A glutamate on an exposed helix sits in the middle of this site on YhbY, a bacterial RNA-binding protein involved in ribosome assembly. To one side of it lies a patch of leucines, and to the other a cluster of charged residues. The starting design, an 81-residue minibinder, covers the site with its second and fifth helices.

Target sequence: MPDDVPTEPKAPSPADAPVEPNAAARRPAPELNGAARKRLRALAHPLKPVVMVGEAGLSPSVLAALDEALARHELVKVRLRQPEDKRGTARELAEAMGAALCGVVGHTVILYRPDPDAPRIELPGGA

Starting binder: MSVEEMVEKIKSQYREILKQEGLNYLALGFNLAQLVRKYAKQLSPEELEYFKRELIEFLESSPEIRNDPAGQRLKRVVKEQ

Backbone model:
């Protein structure tokens, strides 16, 4: 990522200005421009969903499978069954996993979480 | 179920989430957010105003809750309703 590498060196504004999540494992989602999201959606087209989120919601085992799939593949699909608000649900899922939301197609959510040290998928405008 | 009971159920479930760790914490937090969405859709505008006000007040009520990532996500979900 060219000119955005040093975002971390800027000191946070005065103490407490951000309502910081604790050191609980919040990972910042990758920032994607529109071209990157479009490429990722195209790459996701032939993929099969790695997990399904049913009416009973998420279980720890489903989350573990999703986390492992994101770590292994960086780009995954999740199937939602009868979501109350599929786009809100997709955003929340992405945030929980520290992943970028690339899109929602039908009831399928496309998530991307690159290896921070060695991303495997090349994206326009930032590889 | 009344809007007051819905609010109390969400508060009670959130307090259980604070006792959890790891994947249980994430799963229960995500599921509670979906329950908020489900309840909000059942409410009249007046009930929804009460629901949102009470939940936001609760989620801002103490540093423990304000600084909790699941609480922060839940607050955003509530505001969006």
């Amino acid at each position: 990522m060219p000119d955005d590498v040093p975002t971390e060196p800027k000191a946070p504004s005065p103490a407490d200005a951000p309502v910081e999540p604790n050191a609980a494992a919040r990972r910042p989602a990758p920032e994607l421009n529109g071209a990157a999201r479009k490429r990722l959606r195209a790459l996701a087209h032939p993929l099969k969903p790695v997990v399904m989120v049913g009416e009973a919601g998420l279980s720890p085992s489903v989350l573990a499978a999703l986390d492992e799939a994101l770590a292994r593949h960086e780009l995954v699909k999740v199937r939602l069954r009868q979501p109350e608000d599929k786009r809100g649900t997709a955003r929340e899922l992405a945030e929980a996993m520290g992943a970028a939301l690339c899109g929602v197609v039908g009831h399928t959510v496309i998530l991307y979480r690159p290896d921070p040290d060695a991303p495997r998928i090349e994206l326009p405008g930032g590889a | 179920m009344s809007v007051e009971e819905m609010v109390e159920k969400i508060k009670s479930q959130y307090r259980e989430i604070l006792k959890q760790e790891g994947l249980n914490y994430l799963a229960l937090g995500f599921n509670l957010a979906q329950l908020v969405r489900k309840y909000a859709k059942q409410l009249s505008p007046e009930e929804l105003e009460y629901f949102k006000r009470e939940l936001i007040e609760f989620l801002e009520s103490s540093p423990e809750i304000r600084n909790d990532p699941a609480g922060q996500r839940l607050k955003r979900v509530v505001k969006e309703q």

All structures and binding effects here are model predictions, and experiments might show something different. Each trial changes the parent, meaning the best design so far, and is compared with it.

## Trial 1: Phe30Asn, Asn31Ile

On binder helix 2, Phe30 rests against target Leu58, Thr89, Glu92 and Leu93, while its neighbour Asn31 touches target Gly57 and hydrogen-bonds to the Leu58 backbone. Replacing both is predicted to be damaging, and the parent stays. The variant has no reliable pose. It probably misses the large nonpolar ring, the amide's hydrogen bond, or both.

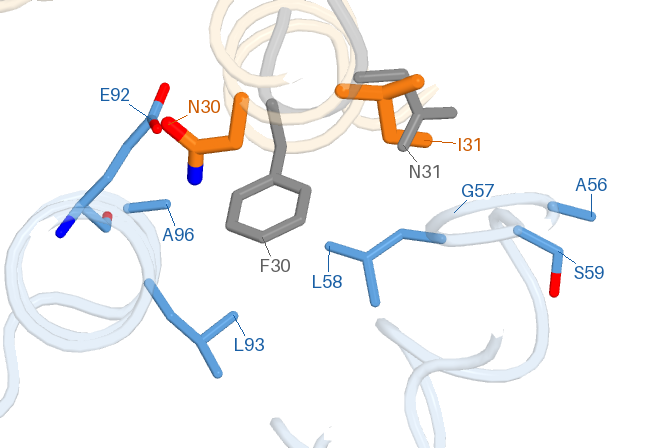
Phe30Asn and Asn31Ile laid onto the parent's pose near Gly57, Leu58 and Leu93, with old side chains gray, new ones orange and target residues blue. Throughout, dashed lines are the polar contacts of just the one model drawn; the text follows the consensus of the predictions, so the two can differ.

## Trial 2: Arg37Tyr, Lys41Ile, Arg73Gly

Binder Arg37 forms salt bridges with target Asp85 and Glu92, Lys41 pairs with target Glu84, and Arg73 lies against target Glu95. Predicted affinity falls with these changes, so they are dropped. No dependable binding mode emerges. Removing positive charge opposite an acidic surface is a likely cause, though no single change can be blamed.

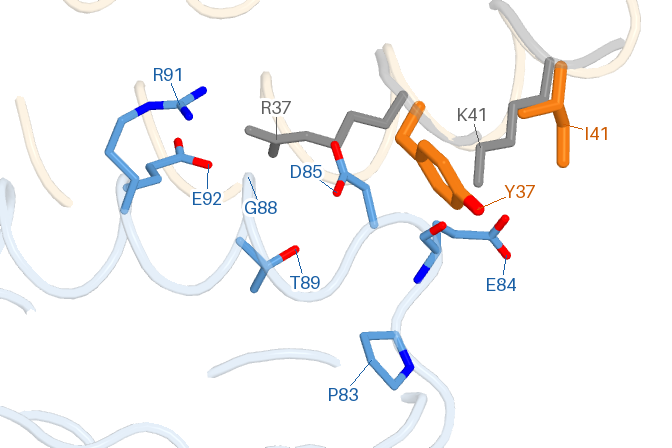
Arg37Tyr and Lys41Ile laid onto the parent's pose beside target Glu84, Asp85 and Glu92.

## Trial 3: Leu26Phe, Phe30Asp

Binder Leu26 contacts target Leu63, one helical turn from where Phe30 covers target Leu58 and Leu93. The pair of changes is predicted to diminish binding and is not kept. The variant cannot be placed with confidence. Burying an aspartate among leucines is probably costly, and the bulkier residue at position 26 may also fit poorly.

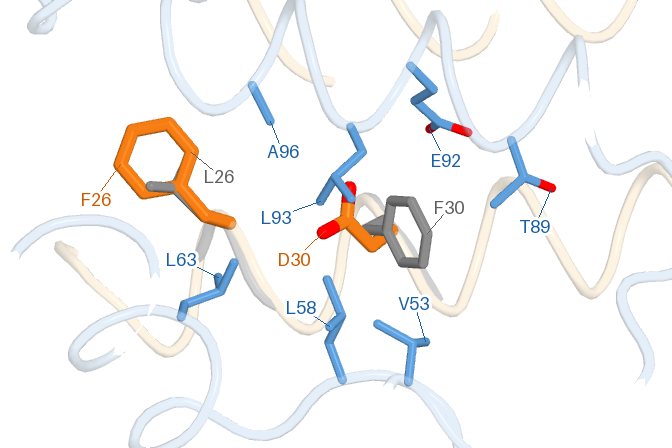
Leu26Phe and Phe30Asp laid onto the parent's pose near target Leu58, Leu63 and Leu93.

## Trial 4: Arg37Ala, Lys38Leu

Binder Arg37 bridges target Asp85 and Glu92 and lies over Gly88, whereas binder Lys38 has no steady partner. These changes are predicted to be damaging, leaving the parent in place. The new contacts are uncertain, but alanine has neither the charge nor the reach for those salt bridges, which makes position 37 the likelier cause.

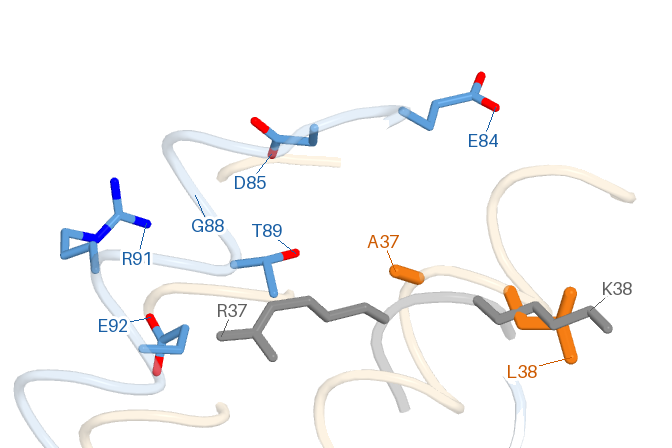
Arg37Ala and Lys38Leu with target Asp85, Gly88 and Glu92.

## Trial 5: Gly29Ala, Pro69Thr

Gly29, in binder helix 2, makes no lasting contact, and Pro69, in helix 5, touches target Arg26. Predicted affinity rises, and this variant becomes the parent. Neither new residue holds a steady contact, but the pose shifts. Binder Arg73 gains a salt bridge with target Glu95, while Arg37 and Arg76 settle against target Asp85 and Arg91 respectively. Alanine may steady its helix better than glycine, or losing the proline may let helix 5 adjust.

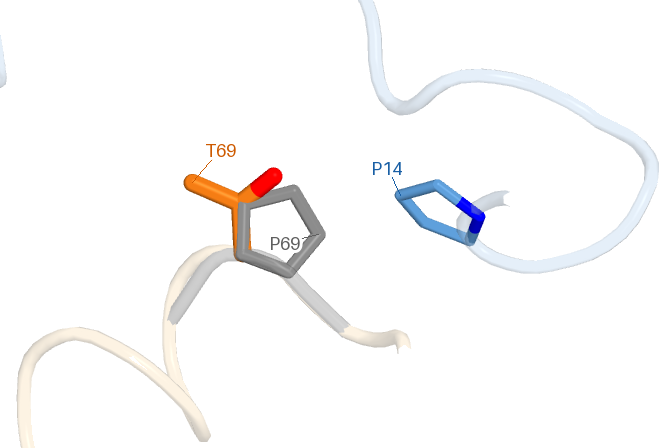
Pro69Thr with target Pro14, the old binder laid onto the new pose.

## Trial 6: Phe30Gln, Arg76Lys, Val77Leu

Binder Phe30 now reaches target Val53 as well as its earlier partners. On helix 5, Arg76 pairs with target Glu95 and Val77 leans on target Glu92. Together the changes are predicted to diminish binding greatly, and are discarded. No clear pose results. The helix 5 changes are chemically mild, so suspicion falls mainly on the polar replacement for the ring.

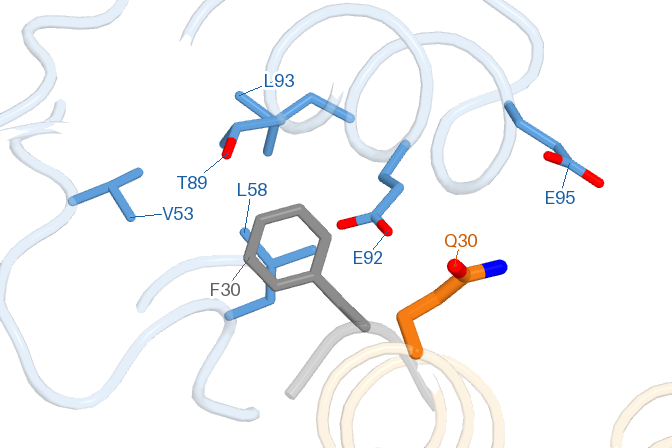
Phe30Gln among target Val53, Leu58, Thr89 and Leu93.

## Trial 7: Leu23Trp, Tyr25Ala

Binder Leu23 sits against target Pro60 and Ala64, and binder Tyr25 has no regular contact. The changes are predicted to be tolerated, with binding about level, and the parent is retained. Trp23 only grazes target Pro60, as Ala25 does target Arg26. In a shifted pose, binder Asn24 gains a hydrogen bond to target Asn22, but Arg37 loses its salt bridge with target Asp85. Such gains and losses may cancel.

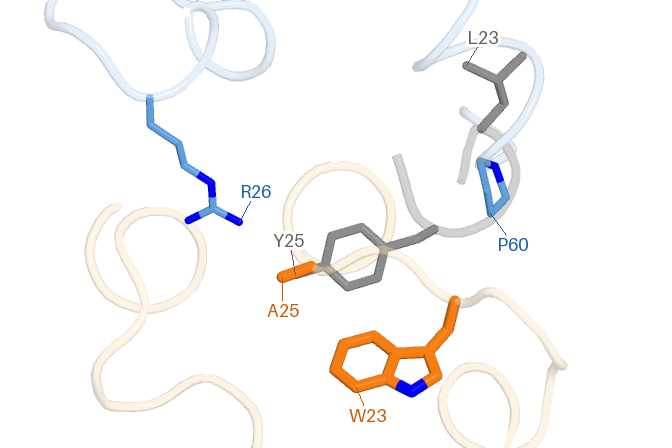
Leu23Trp and Tyr25Ala near target Arg26 and Pro60, the old binder laid onto the new pose.

## Trial 8: Leu23Tyr, Arg76Asp

Binder Leu23 touches target Pro60 and Ala64, while Arg76 lies along target Arg91 and pairs with Glu95. Predicted affinity falls, so neither change carries forward. Tyr23 spreads over more of the target and hydrogen-bonds to its Asp67. Asp76, however, finds no steady partner, and the salt bridges from binder Arg73 to target Glu95 and binder Glu80 to target Arg91 also disappear. The losses along helix 5 seem to outweigh the tyrosine's new contacts.

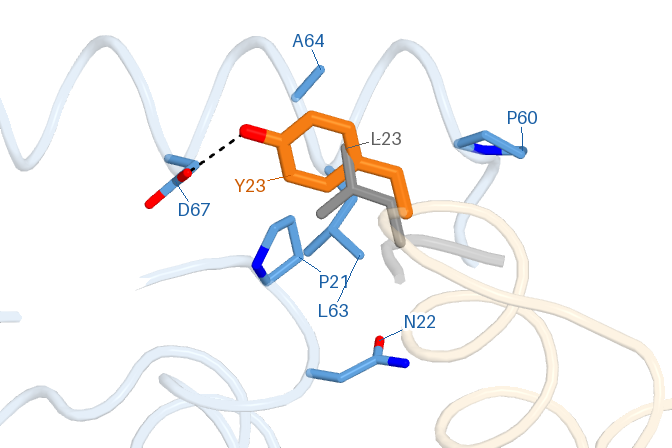
Leu23Tyr with target Pro21, Pro60, Leu63, Ala64 and Asp67.

## Trial 9: Phe30Ile, Asn31Ala, Arg76Leu

In the parent, Phe30 covers the leucine patch, Asn31 bonds to the backbone of target Leu58, and Arg76 pairs with target Glu95. This combination is predicted to be severely damaging and is set aside. Its placement is unresolved. Isoleucine is nonpolar but may not fill the ring's space, and the other replacements cannot make the polar contacts, so any of them could contribute.

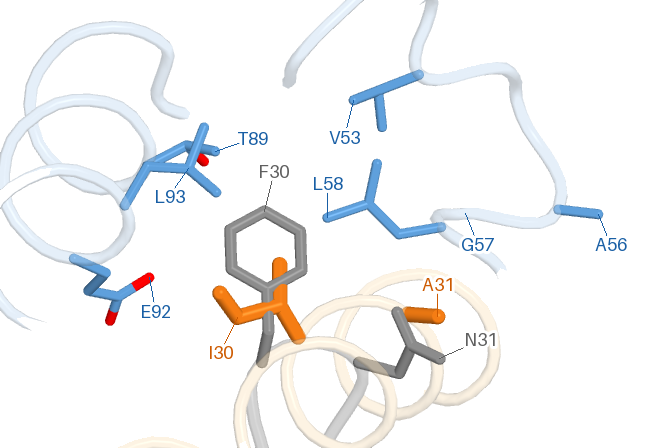
Phe30Ile and Asn31Ala beside target Val53, Gly57, Leu58 and Leu93.

## Trial 10: Arg76Glu

Binder Arg76 has a salt bridge to target Glu95 but also sits close to the like charge of target Arg91. When its charge is reversed, predicted affinity falls sharply, and the parent stands. No trustworthy pose is found. As with aspartate in trial 8, repulsion from Glu95 probably outweighs any attraction to Arg91.

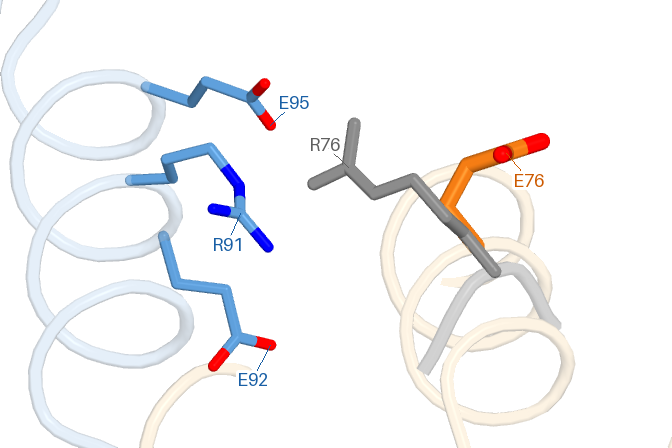
Arg76Glu facing target Arg91, Glu92 and Glu95.

## Trial 11: Arg37Gln, Glu64Tyr, Asn67Val

Binder Arg37 engages target Asp85 and Glu92, while Glu64 and Asn67, on binder helix 4, make no consistent contact. The set is predicted to diminish binding strongly and is dropped. The binding mode becomes uncertain. Glutamine can hydrogen-bond but cannot form salt bridges, a plausible cause, although the helix 4 changes might also disturb the fold.

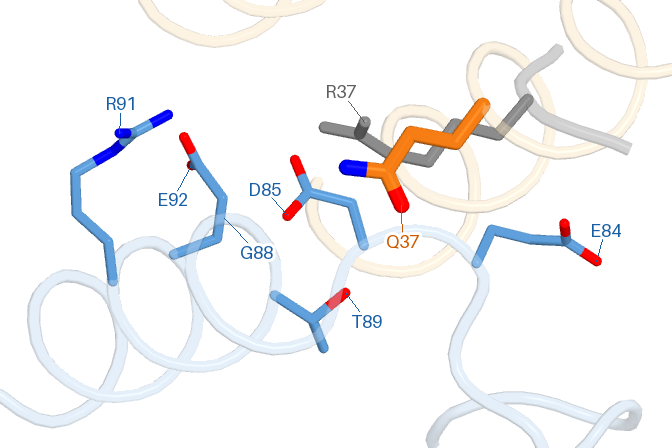
Arg37Gln near target Asp85, Gly88 and Glu92.

## Trial 12: Glu80Asp

Near the binder's C terminus, Glu80 forms a salt bridge with target Arg91. Shortening it by one methylene is predicted to be highly damaging, so glutamate stays. The variant lacks a convincing pose. Since the charge is unchanged, the likely problem is reach, with aspartate too short to meet the arginine well.

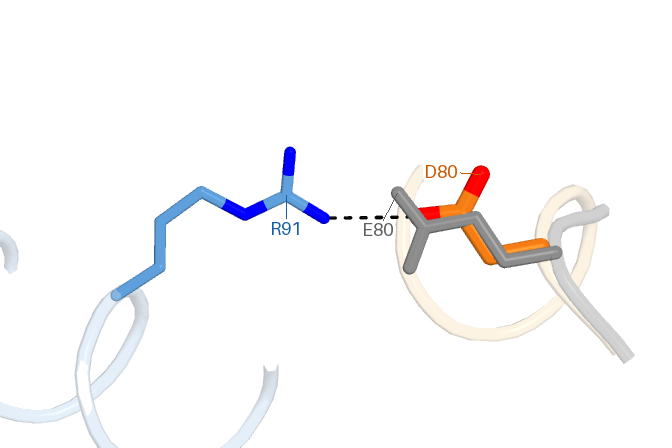
Glu80Asp opposite target Arg91.

## Trial 13: Thr69Pro, Gln72Ile

Neither Thr69 nor Gln72, both on binder helix 5, keeps a contact with the target. With the original proline restored and an isoleucine added, predicted affinity falls steeply, and the parent is kept. There is no reliable pose, and the contacts do not explain the loss. An effect on the shape of helix 5 is possible.

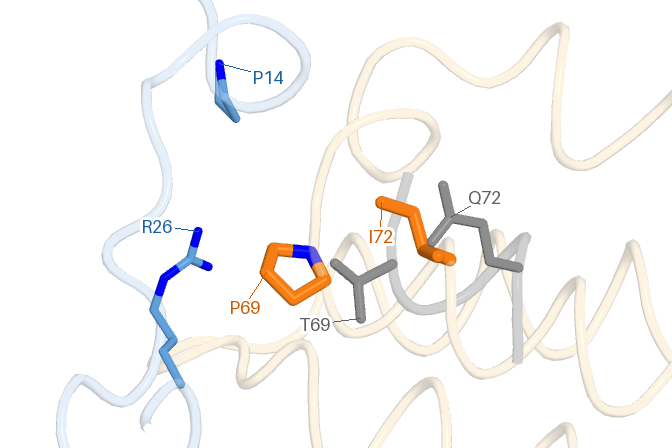
Thr69Pro and Gln72Ile with target Pro14 and Arg26.

## Trial 14: Arg15Leu, Leu23Arg, Lys38Arg

Binder Leu23 lies against target Pro60 and Ala64, while binder Arg15 and Lys38 have no steady partners. These changes are predicted to boost binding greatly, and all pass into the new parent. The pose shifts, and Arg23 rests on target Leu63 and forms a salt bridge with Asp67, despite nearby target Arg26. Arg38 just brushes target Glu55, and Leu15 makes no lasting contact. The new salt bridge is the most plausible source of the gain, but it is not tested alone.

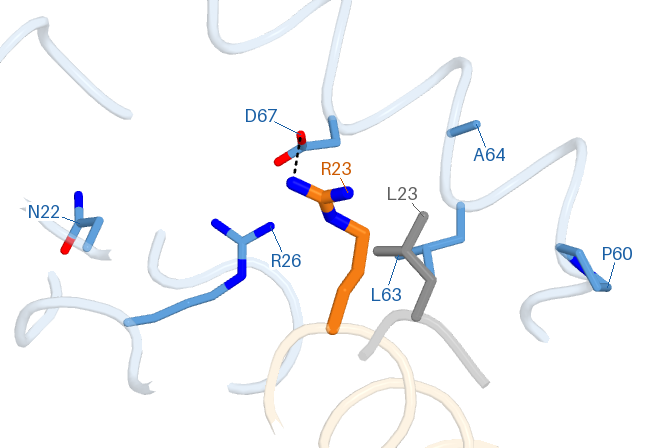
Leu23Arg among target Arg26, Leu63 and Asp67.

## Trial 15: Arg37His

Binder Arg37 still spans target Asp85 and Glu92. Histidine here is predicted to be very damaging and is not adopted. It only skims Asp85, the salt bridges vanish, and in the shifted pose binder Leu26 leaves target Ala96. This lone change suggests that the position needs length and positive charge, in keeping with the earlier variants carrying tyrosine, alanine and glutamine.

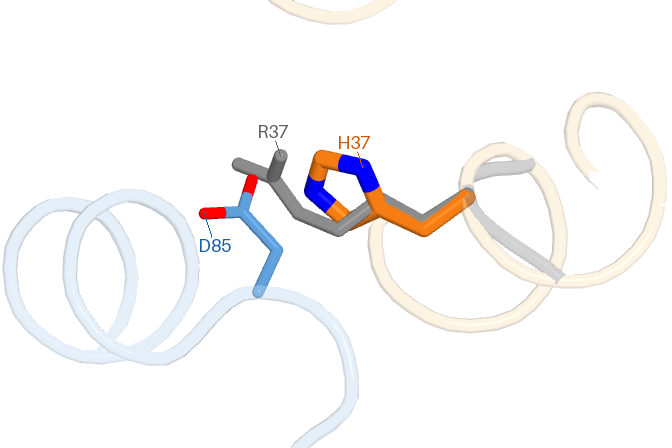
Arg37His beside target Asp85, the old binder laid onto the new pose.

## Trial 16: Tyr25Ser

Tyr25, on binder helix 2, has no persistent target contact. Serine in its place is predicted to diminish binding markedly, so tyrosine remains. Ser25 makes no steady contact either, and binder Arg23 loses its packing against target Asp67, which hardly explains so large an effect. The ring may support the binder's own structure, though alanine was tolerated alongside Leu23Trp in an earlier parent, so any such role would depend on context.

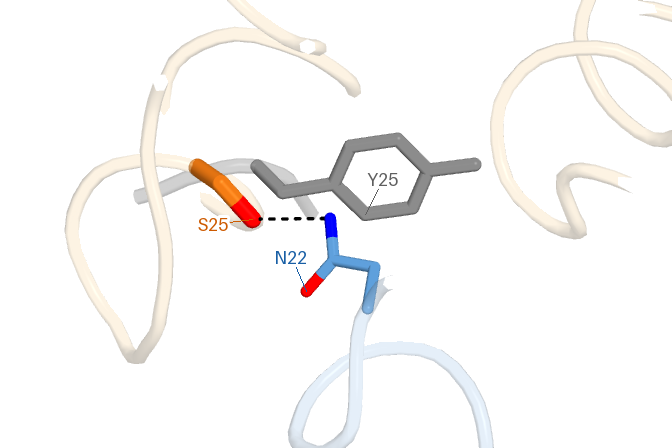
Tyr25Ser with target Asn22.

## Trial 17: Lys41Ile, Arg73Pro, Arg76Pro

Binder Lys41 pairs with target Glu84, and binder Arg73 and Arg76 both pair with target Glu95. Predicted affinity falls a long way, and the changes are rejected. The complex cannot be modelled with confidence. The new residues cannot form those salt bridges, and prolines, lacking a backbone amide hydrogen, probably distort helix 5 too.

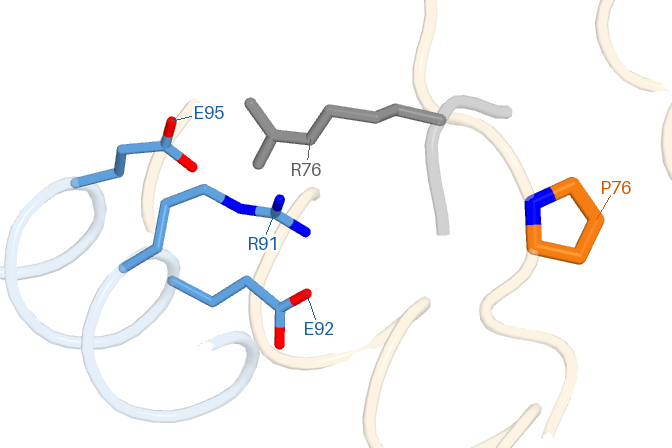
Arg76Pro laid onto the parent's pose near target Arg91, Glu92 and Glu95.

## Trial 18: Ala33Ser

Ala33, on binder helix 2, makes only glancing contact with target Glu92. Adding a hydroxyl is predicted to be advantageous, and the change is kept. The pose shifts, but Ser33 still meets Glu92 only lightly, so the contacts leave the gain unexplained. A small polar group may simply suit these charged surroundings.

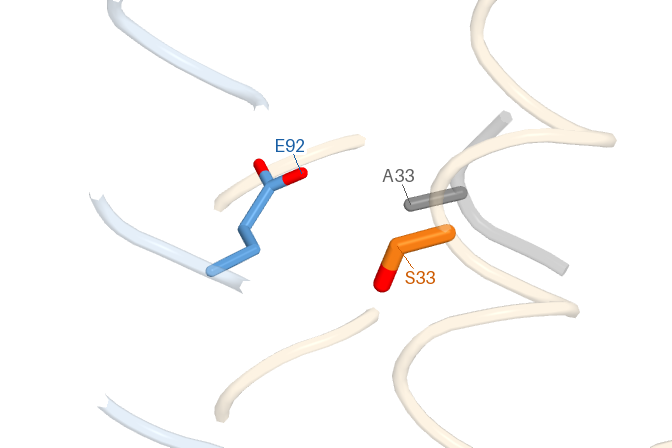
Ala33Ser next to target Glu92.

## What this target wants

The best design overall comes from trial 18 and carries Arg15Leu, Leu23Arg, Gly29Ala, Ala33Ser, Lys38Arg and Pro69Thr. It is predicted to bind far better than the starting design, through a confidently modelled interface.

Final binder: MSVEEMVEKIKSQYLEILKQEGRNYLALAFNLSQLVRRYAKQLSPEELEYFKRELIEFLESSPEIRNDTAGQRLKRVVKEQ

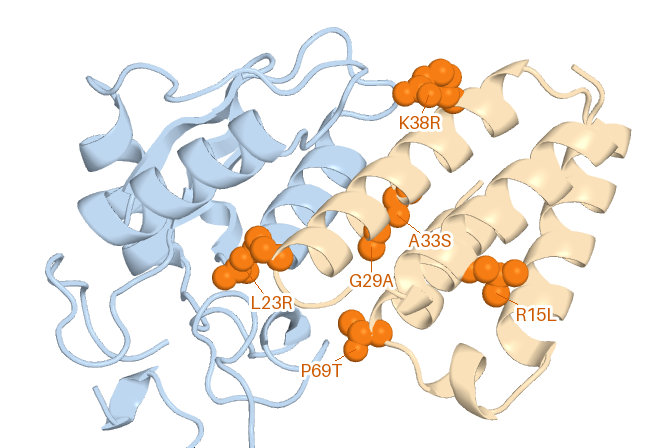
The final complex, with the target pale blue, the binder pale orange and side chains that differ from the start shown as orange spheres.

The predictions favor a nonpolar centre flanked by long, charged side chains. At the centre, binder Phe30 covers target Val53, Leu58 and Leu93, with binder Leu26 and Ala27 extending the packing. Binder Asn31 hydrogen-bonds to the backbone of target Leu58, and Gln34 to target Thr89 and Glu92. Every variant lacking Phe30 has lower predicted affinity, although each carries other changes too.

Around this centre, the clearest preferences are for arginine at binder position 37, facing target Asp85 and Glu92, arginine at 76, facing target Glu95, and glutamate at 80, reaching target Arg91. Single changes support each of these, as well as serine at 33 and tyrosine over serine at 25. Arginine at 23, opposite target Asp67, is supported only in combination, as are binder Lys41, Arg73 and the Ala29 and Thr69 pair.

The predictions argue against polar replacements for Phe30, against shortening, neutralizing or reversing the residues that form salt bridges, and against prolines in helix 5. They also favor care at positions with little or no target contact, where changes can move predicted affinity in either direction.